Designing a minibinder against a PIN domain protein

Our target is a PIN domain protein from the Bacteroidota/Chlorobiota group. The site is a mostly helical surface, where nonpolar side chains lie among charged and polar ones.

Here is the target sequence, which may be one domain of the protein: MKLIDSNIIIYSALQQHAYLRNIFKEDDTFVSEISLLEVLGFGSITDKQEKYFNAVFQMLNKIPVSSEIILNGILLRKKYKLSVGDSIIASSALTLDLELLTNNVSDFKKIDLIKISNPLKL

And here is our starting binder, 65 residues with three helices: MSEEEKRVVEKIRDRYKRRGEFSEEEIDEAIQRFIKLYHETKRKYGSAKALKIVLLELIFALYAN

Structure prediction before any mutation:
């Protein structure tokens, strides 16, 4: 079961990264609600982009930013000096035992017990 | 055509019409392509997953770069 970060969703809109779209078709593919904020809240988002991202988010299993995720995120943020956003993502992955798919493996790799991979093809 | 299939056809037609810029002939051709995909996917994975895949492919065709 997989957790997709915001950048992977953004890249999936581009033709050169169309192969990423197959990830969204799998059962038990998740996204954090913080990713909705990051992607849909972007100030220069076009109408076409907004329709694409909304449709993708509607098809994914959304993880709320629960109290449990926040409490676990506090511990991770202190220990690994994570940003607020990265703390929520890492906490969501660990709390729900999901594999984190991100292009930014280096920021998360040091976290104990995290399952992580980069789905981008070079 | 079944009631389920009629609902899928109407979802495809509505999305193409709302996007605009398509003739009725182009919409009918798209419906045939996506209905074929629906039946192929339904046979392999069942109706719920087939609907999800068809709706995703529809969005990719209409709004992805």
């Amino acid at each position: 079961m997989k957790l997709i970060d915001s950048n992977i969703i953004i890249y999936s809109a581009l033709q050169q990264h169309a192969y990423l779209r197959n990830i969204f078709k799998e059962d038990d593919t998740f996204v954090s609600e913080i990713s909705l904020l990051e992607v849909l809240g972007f100030g220069s988002i076009t109408d076409k982009q907004e329709k694409y991202f909304n449709a993708v988010f509607q098809m994914l299993n959304k993880i709320p930013v629960s109290s449990e995720i926040i409490l676990n995120g506090i511990l991770l943020r202190k220990k690994y000096k994570l940003s607020v956003g990265d703390s929520i993502i890492a906490s969501s992955a660990l709390t729900l035992d999901l594999e984190l798919l991100t292009n930014n493996v280096s920021d998360f790799k040091k976290i104990d017990l995290i399952k992580i991979s980069n789905p981008l093809k070079l | 055509m079944s009631e389920e299939e009629k609902r899928v056809v109407e979802k495809i037609r509505d999305r193409y019409k709302r996007r605009g810029e398509f003739s009725e002939e182009e919409i009918d051709e798209a419906i045939q392509r996506f209905i074929k995909l629906y039946h192929e996917t339904k046979r392999k994975y069942g109706s719920a997953k087939a609907l999800k895949i068809v709706l995703l492919e529809l969005i990719f065709a209409l709004y992805a770069n």

Every structure and binding effect we discuss comes from computation, and none from measurement. Each variant is built on the best design so far, which we call the current lead.

We begin with E25K+S47N+A50R, in the binder's second helix, the following loop and the third helix. The starting design cannot be placed reliably on the target, so the old residues have no contacts to report. If the binder undergoes these substitutions, its complex is predicted to form far more readily, and this becomes the current lead. Asn47 only grazes target Asp27, while binder Lys25 and Arg50 make no lasting contact. The contacts don't explain the gain, and we can't credit any one substitution.

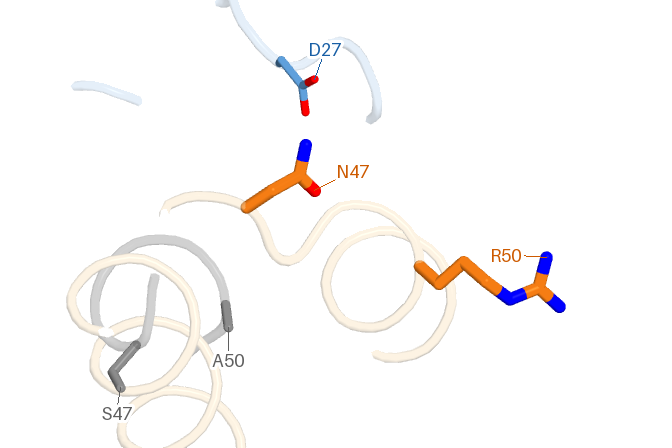
S47N and A50R are overlaid near target Asp27, with old side chains in gray, new ones in orange and target residues in blue. These views use one predicted model apiece and draw its polar contacts as dashes; the description keeps to bonds found in a majority of the models.

Now take I53V+L56K, in the third helix. Binder Ile53 rests against target Lys25, and Leu56 against target Phe24, Lys25 and Met59. By the model's reckoning, this variant is a far weaker binder than the current lead. It has no dependable placement. Plausibly a lysine is costly to bury against phenylalanine and methionine, though the shorter valine may contribute.

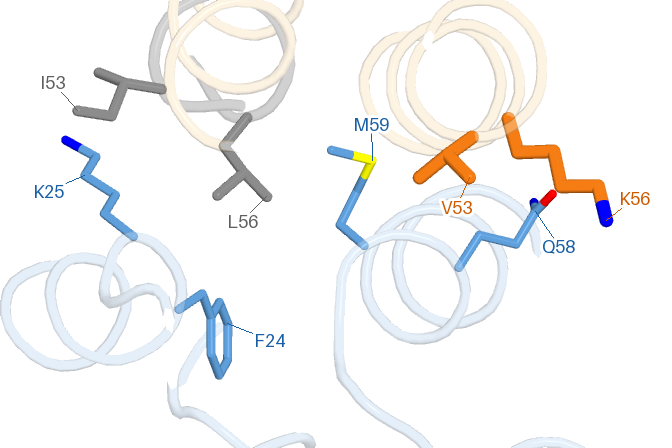
I53V and L56K are overlaid beside target Phe24, Lys25, Gln58 and Met59.

In E10R+N47E, we change first-helix Glu10, which has no regular partner on the target, and loop residue Asn47, which brushes target Asp27. On this prediction, the pair would make binding much weaker. No clear binding mode remains. A glutamate might be repelled by Asp27, but we can't separate that from the charge reversal at position 10.

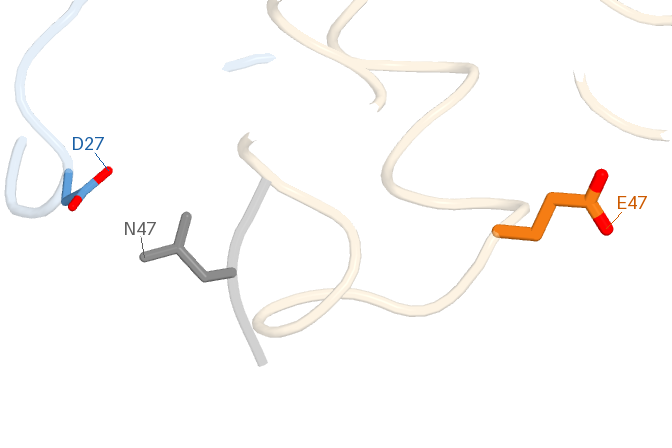
N47E is overlaid next to target Asp27.

L62M replaces a third-helix leucine that only just reaches target Lys48. Judged against the current lead, its modelled hold on the target is far looser. The binder's position becomes uncertain, and so faint a contact hardly accounts for that.

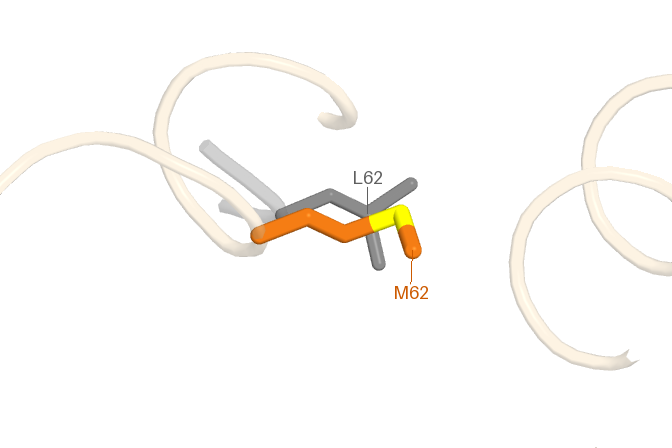
L62M is shown with no target residue close enough to draw.

I59M+F60E+Y63E also lies along the third helix. Ile59 sits on target Ala55, Phe60 on target Arg21, Phe24 and Tyr52, and Tyr63 on target Lys51, Tyr52 and Ala55. With these substitutions, the complex is expected to form far less readily. The model finds no convincing arrangement. Glutamates probably cannot replace the broad packing surfaces of two rings, even with positive charges nearby, although the three changes are not tested apart.

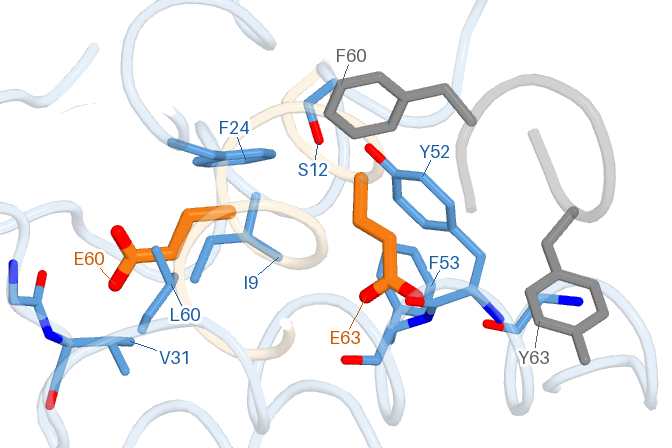
F60E and Y63E are overlaid among target residues including Phe24, Tyr52 and Phe53.

R15F takes us to the first helix, where Arg15 makes no sustained contact with the target. The model rates this variant a much weaker binder than the current lead. It can no longer be positioned with confidence, for reasons the contacts don't reveal.

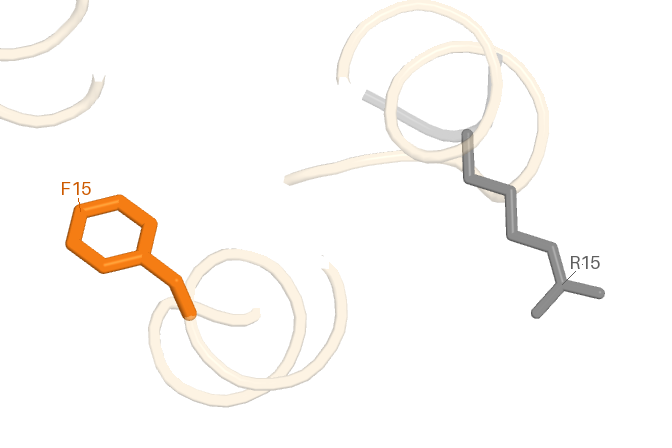
R15F is overlaid with no target residue within drawing range.

Consider H39T+L55W. His39, in the second helix, hydrogen-bonds to the backbone of target Gln58, and Leu55, in the third, leans on target Met59. The prediction is that these substitutions would weaken binding greatly. There is no trustworthy complex to inspect. Threonine may be too short for the hydrogen bond, or tryptophan too bulky for the space beside Met59.

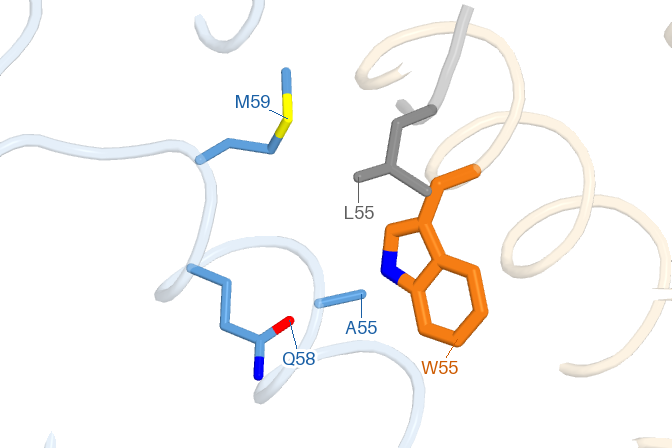
L55W appears with target Ala55, Gln58 and Met59.

Y38F+K49R+I59M changes second-helix Tyr38, which lies against target Met59, and third-helix Lys49 and Ile59, which meet target Asp27 and Ala55 respectively. Beside the current lead, this variant's computed grip is much looser. It finds no settled position. Each substitution keeps the general character of its side chain, so finer details of shape or hydrogen bonding may matter at one or more of these positions.

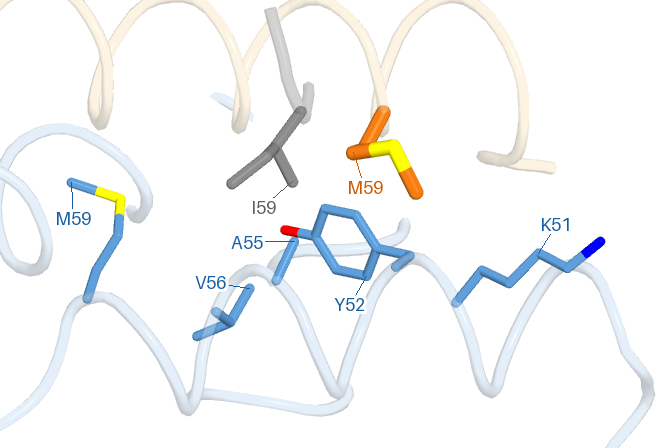
I59M appears with target Lys51, Tyr52, Ala55, Val56 and Met59.

In Y38I+E57W+F60D, the old residues are Tyr38 on target Met59, third-helix Glu57 in a salt bridge with target Lys25, and Phe60 on target Arg21, Phe24 and Tyr52. If the binder takes these changes, the model expects its complex to form much less readily. No reliable fit emerges. Giving up a charge pair and two aromatic contacts together is a likely cause, though we can't divide the blame.

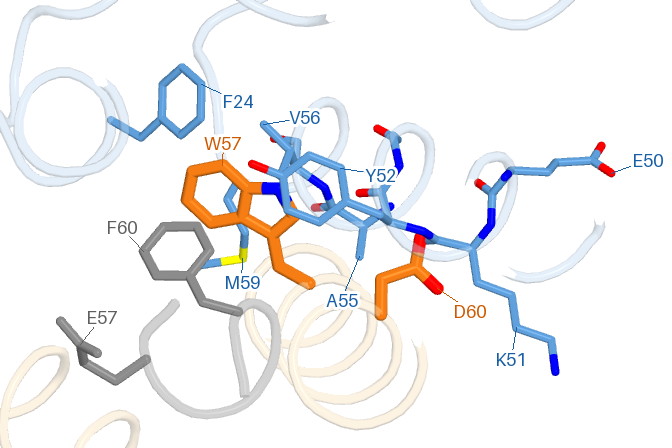
E57W and F60D are overlaid among target residues including Phe24, Tyr52 and Met59.

Y38A+F60L+Y63F addresses three binder rings: Tyr38 on target Met59, and Phe60 and Tyr63, which both touch target Tyr52 among other residues. By the model's estimate, this variant binds far more weakly than the current lead. Its placement is unresolved. All the replacements are nonpolar, which suggests that greasiness alone is insufficient and that size, shape or a hydroxyl counts somewhere in this group.

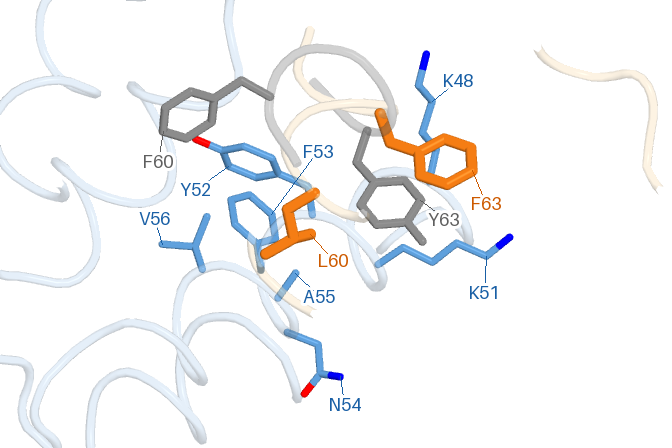
F60L and Y63F are overlaid near target residues including Lys51, Tyr52 and Ala55.

K17E reverses a charge in the first helix, where Lys17 has no persistent target contact. On this prediction, it would make binding stronger, and we carry it forward in the current lead. Glu17 has no steady partner either, and a hydrogen bond from binder Lys42 to target Asn61 disappears. A more negative binder might suit this lysine-rich site at a distance, but direct contacts don't explain the gain.

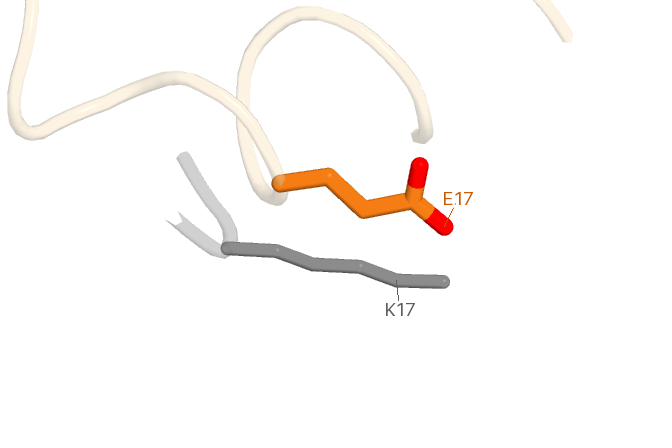
K17E is overlaid with no target residue near enough to show.

Next comes Q32M+I35L+F60Y. In the second helix, Gln32 hydrogen-bonds to target Gln58, and Ile35 nestles against target Ala55, Gln58 and Met59. Phe60 touches target Arg21, Phe24 and Tyr52. Judged against the current lead, the predicted hold is far looser. Leu35 keeps the same partners, but Met32 loses its link and Tyr60 retains only Arg21. Elsewhere, binder Tyr63 leaves target Ala55, and binder Asn65 loses a backbone hydrogen bond to target Ala13. New contacts, including a salt bridge from binder Lys49 to target Glu26, apparently fail to compensate for this shift.

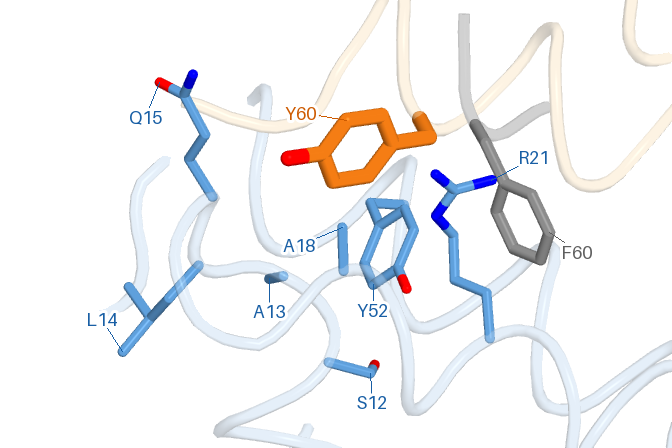
F60Y appears with target residues including Ala13, Arg21 and Tyr52.

E24Y+F60Y pairs that same change to Phe60 with one at second-helix Glu24, which forms a salt bridge with target Lys51. With both substitutions, the complex is predicted to form far less readily. Binder Tyr24 makes no stable contact, while Tyr60 keeps the phenylalanine's partners and adds a hydrogen bond to the backbone of target Arg21. The lost salt bridge is a reasonable suspect, but F60Y is never tested alone, so we can't clear it.

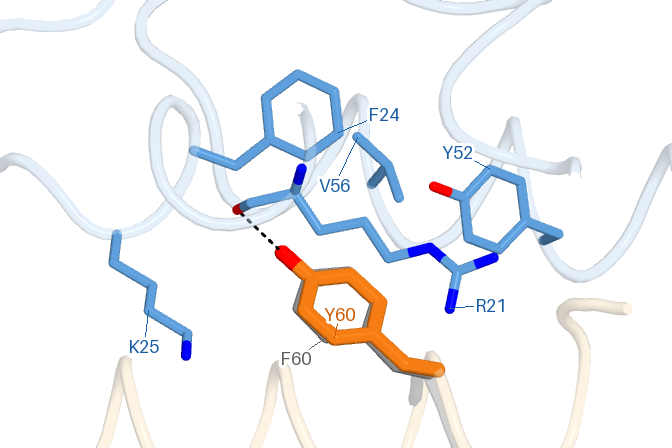
F60Y appears with target Arg21, Phe24, Lys25, Tyr52 and Val56.

E4D+R15F changes two first-helix residues, neither in steady contact with the target. By the model's reckoning, this variant is a stronger binder than the current lead, and it takes over that role. Asp4 and Phe15 find no lasting partners either, so the contacts offer no explanation. Recall that R15F alone, in the earlier lead, is a large predicted loss. Here it has both E4D and K17E for company, which suggests that its effect depends on the surrounding sequence.

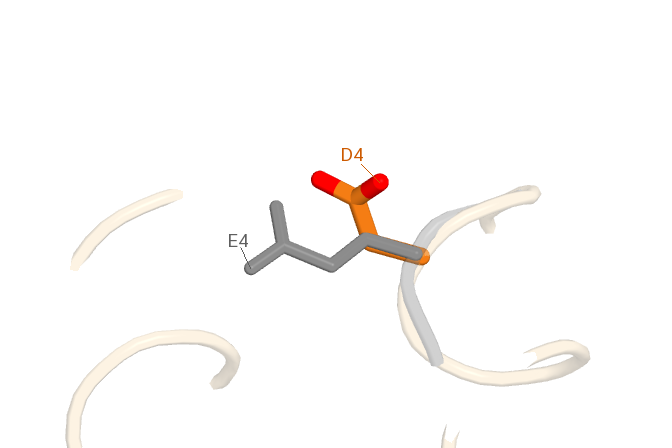
E4D is shown with no target residue in drawing range.

In K42T+L56F, second-helix Lys42 lightly touches target Asn61, and Leu56 fits against target Phe24, Lys25 and Met59. According to the calculation, the pair would make binding much weaker. The binder loses its defined position. With the earlier lysine variant, this hints that position 56 tolerates neither charge nor extra bulk, though each test includes another substitution.

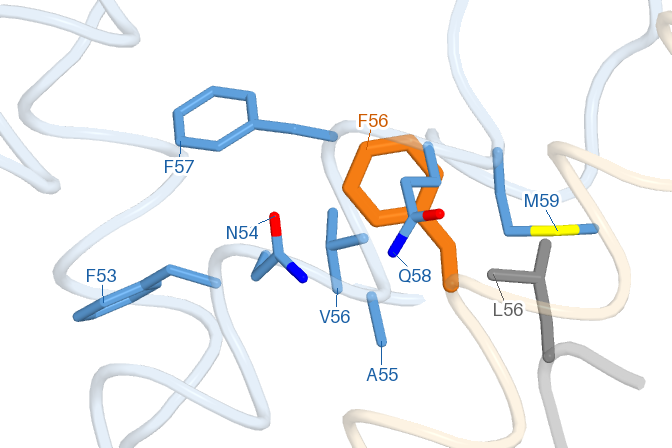
L56F is overlaid beside target residues including Ala55, Val56 and Met59.

Y38F removes just the hydroxyl from the binder tyrosine that rests on target Met59. Compared with the current lead, its modelled hold is far looser. No assured placement survives. The substitution stands alone here, so the hydroxyl seems to matter, although packing against methionine doesn't tell us why. It may also have contributed to the result for Y38F+K49R+I59M.

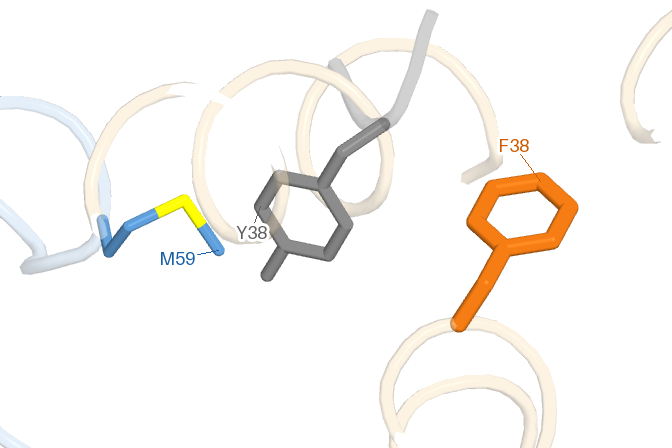
Y38F is overlaid next to target Met59.

The best design overall therefore carries E4D+R15F+K17E+E25K+S47N+A50R. It is predicted to bind far better than the start, with a confidently modelled interface.

Here is its sequence: MSEDEKRVVEKIRDFYERRGEFSEKEIDEAIQRFIKLYHETKRKYGNAKRLKIVLLELIFALYAN

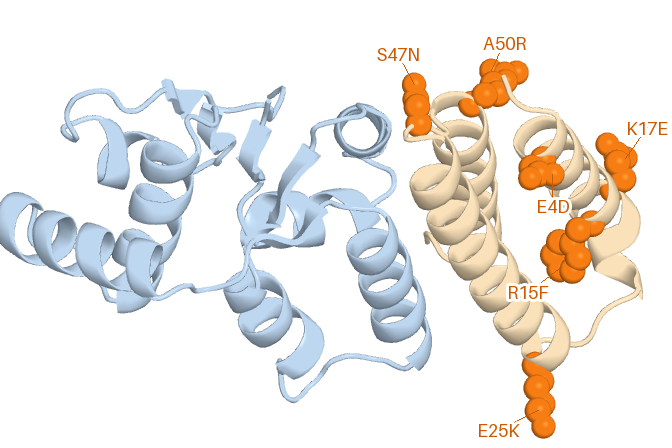
The whole final complex shows the target in pale blue and the binder in pale orange, with side chains that differ from the start as orange spheres.

So what does this target want from a binder? The predictions favor a nonpolar face built from the second and third helices. Aliphatic Ile35, Leu55, Leu56 and Ile59 gather around target Met59, along with Tyr38, hydroxyl included. Aromatic Phe60 covers target Arg21, Phe24 and Tyr52, while Tyr63 covers target Lys51, Tyr52 and Ala55.

Around that core, they favor matched polar partners. Acidic binder Glu24 and Asp28 pair with target Lys51, and Glu57 pairs with target Lys25, against which Ile53 also rests. Binder Gln32 and His39 hydrogen-bond to target Gln58, and binder Lys52 reaches the backbone of target Phe24 and Glu26.

The predictions argue against putting charges into the core, enlarging its leucines, trimming its rings or removing the salt bridges, though most of that evidence comes from combined substitutions. Even the mild Y38F and L62M are each disfavored alone. All the computed gains come from positions with little or no target contact, so the favored approach is to preserve the binding face and explore around it, judging each substitution in the sequence that will carry it.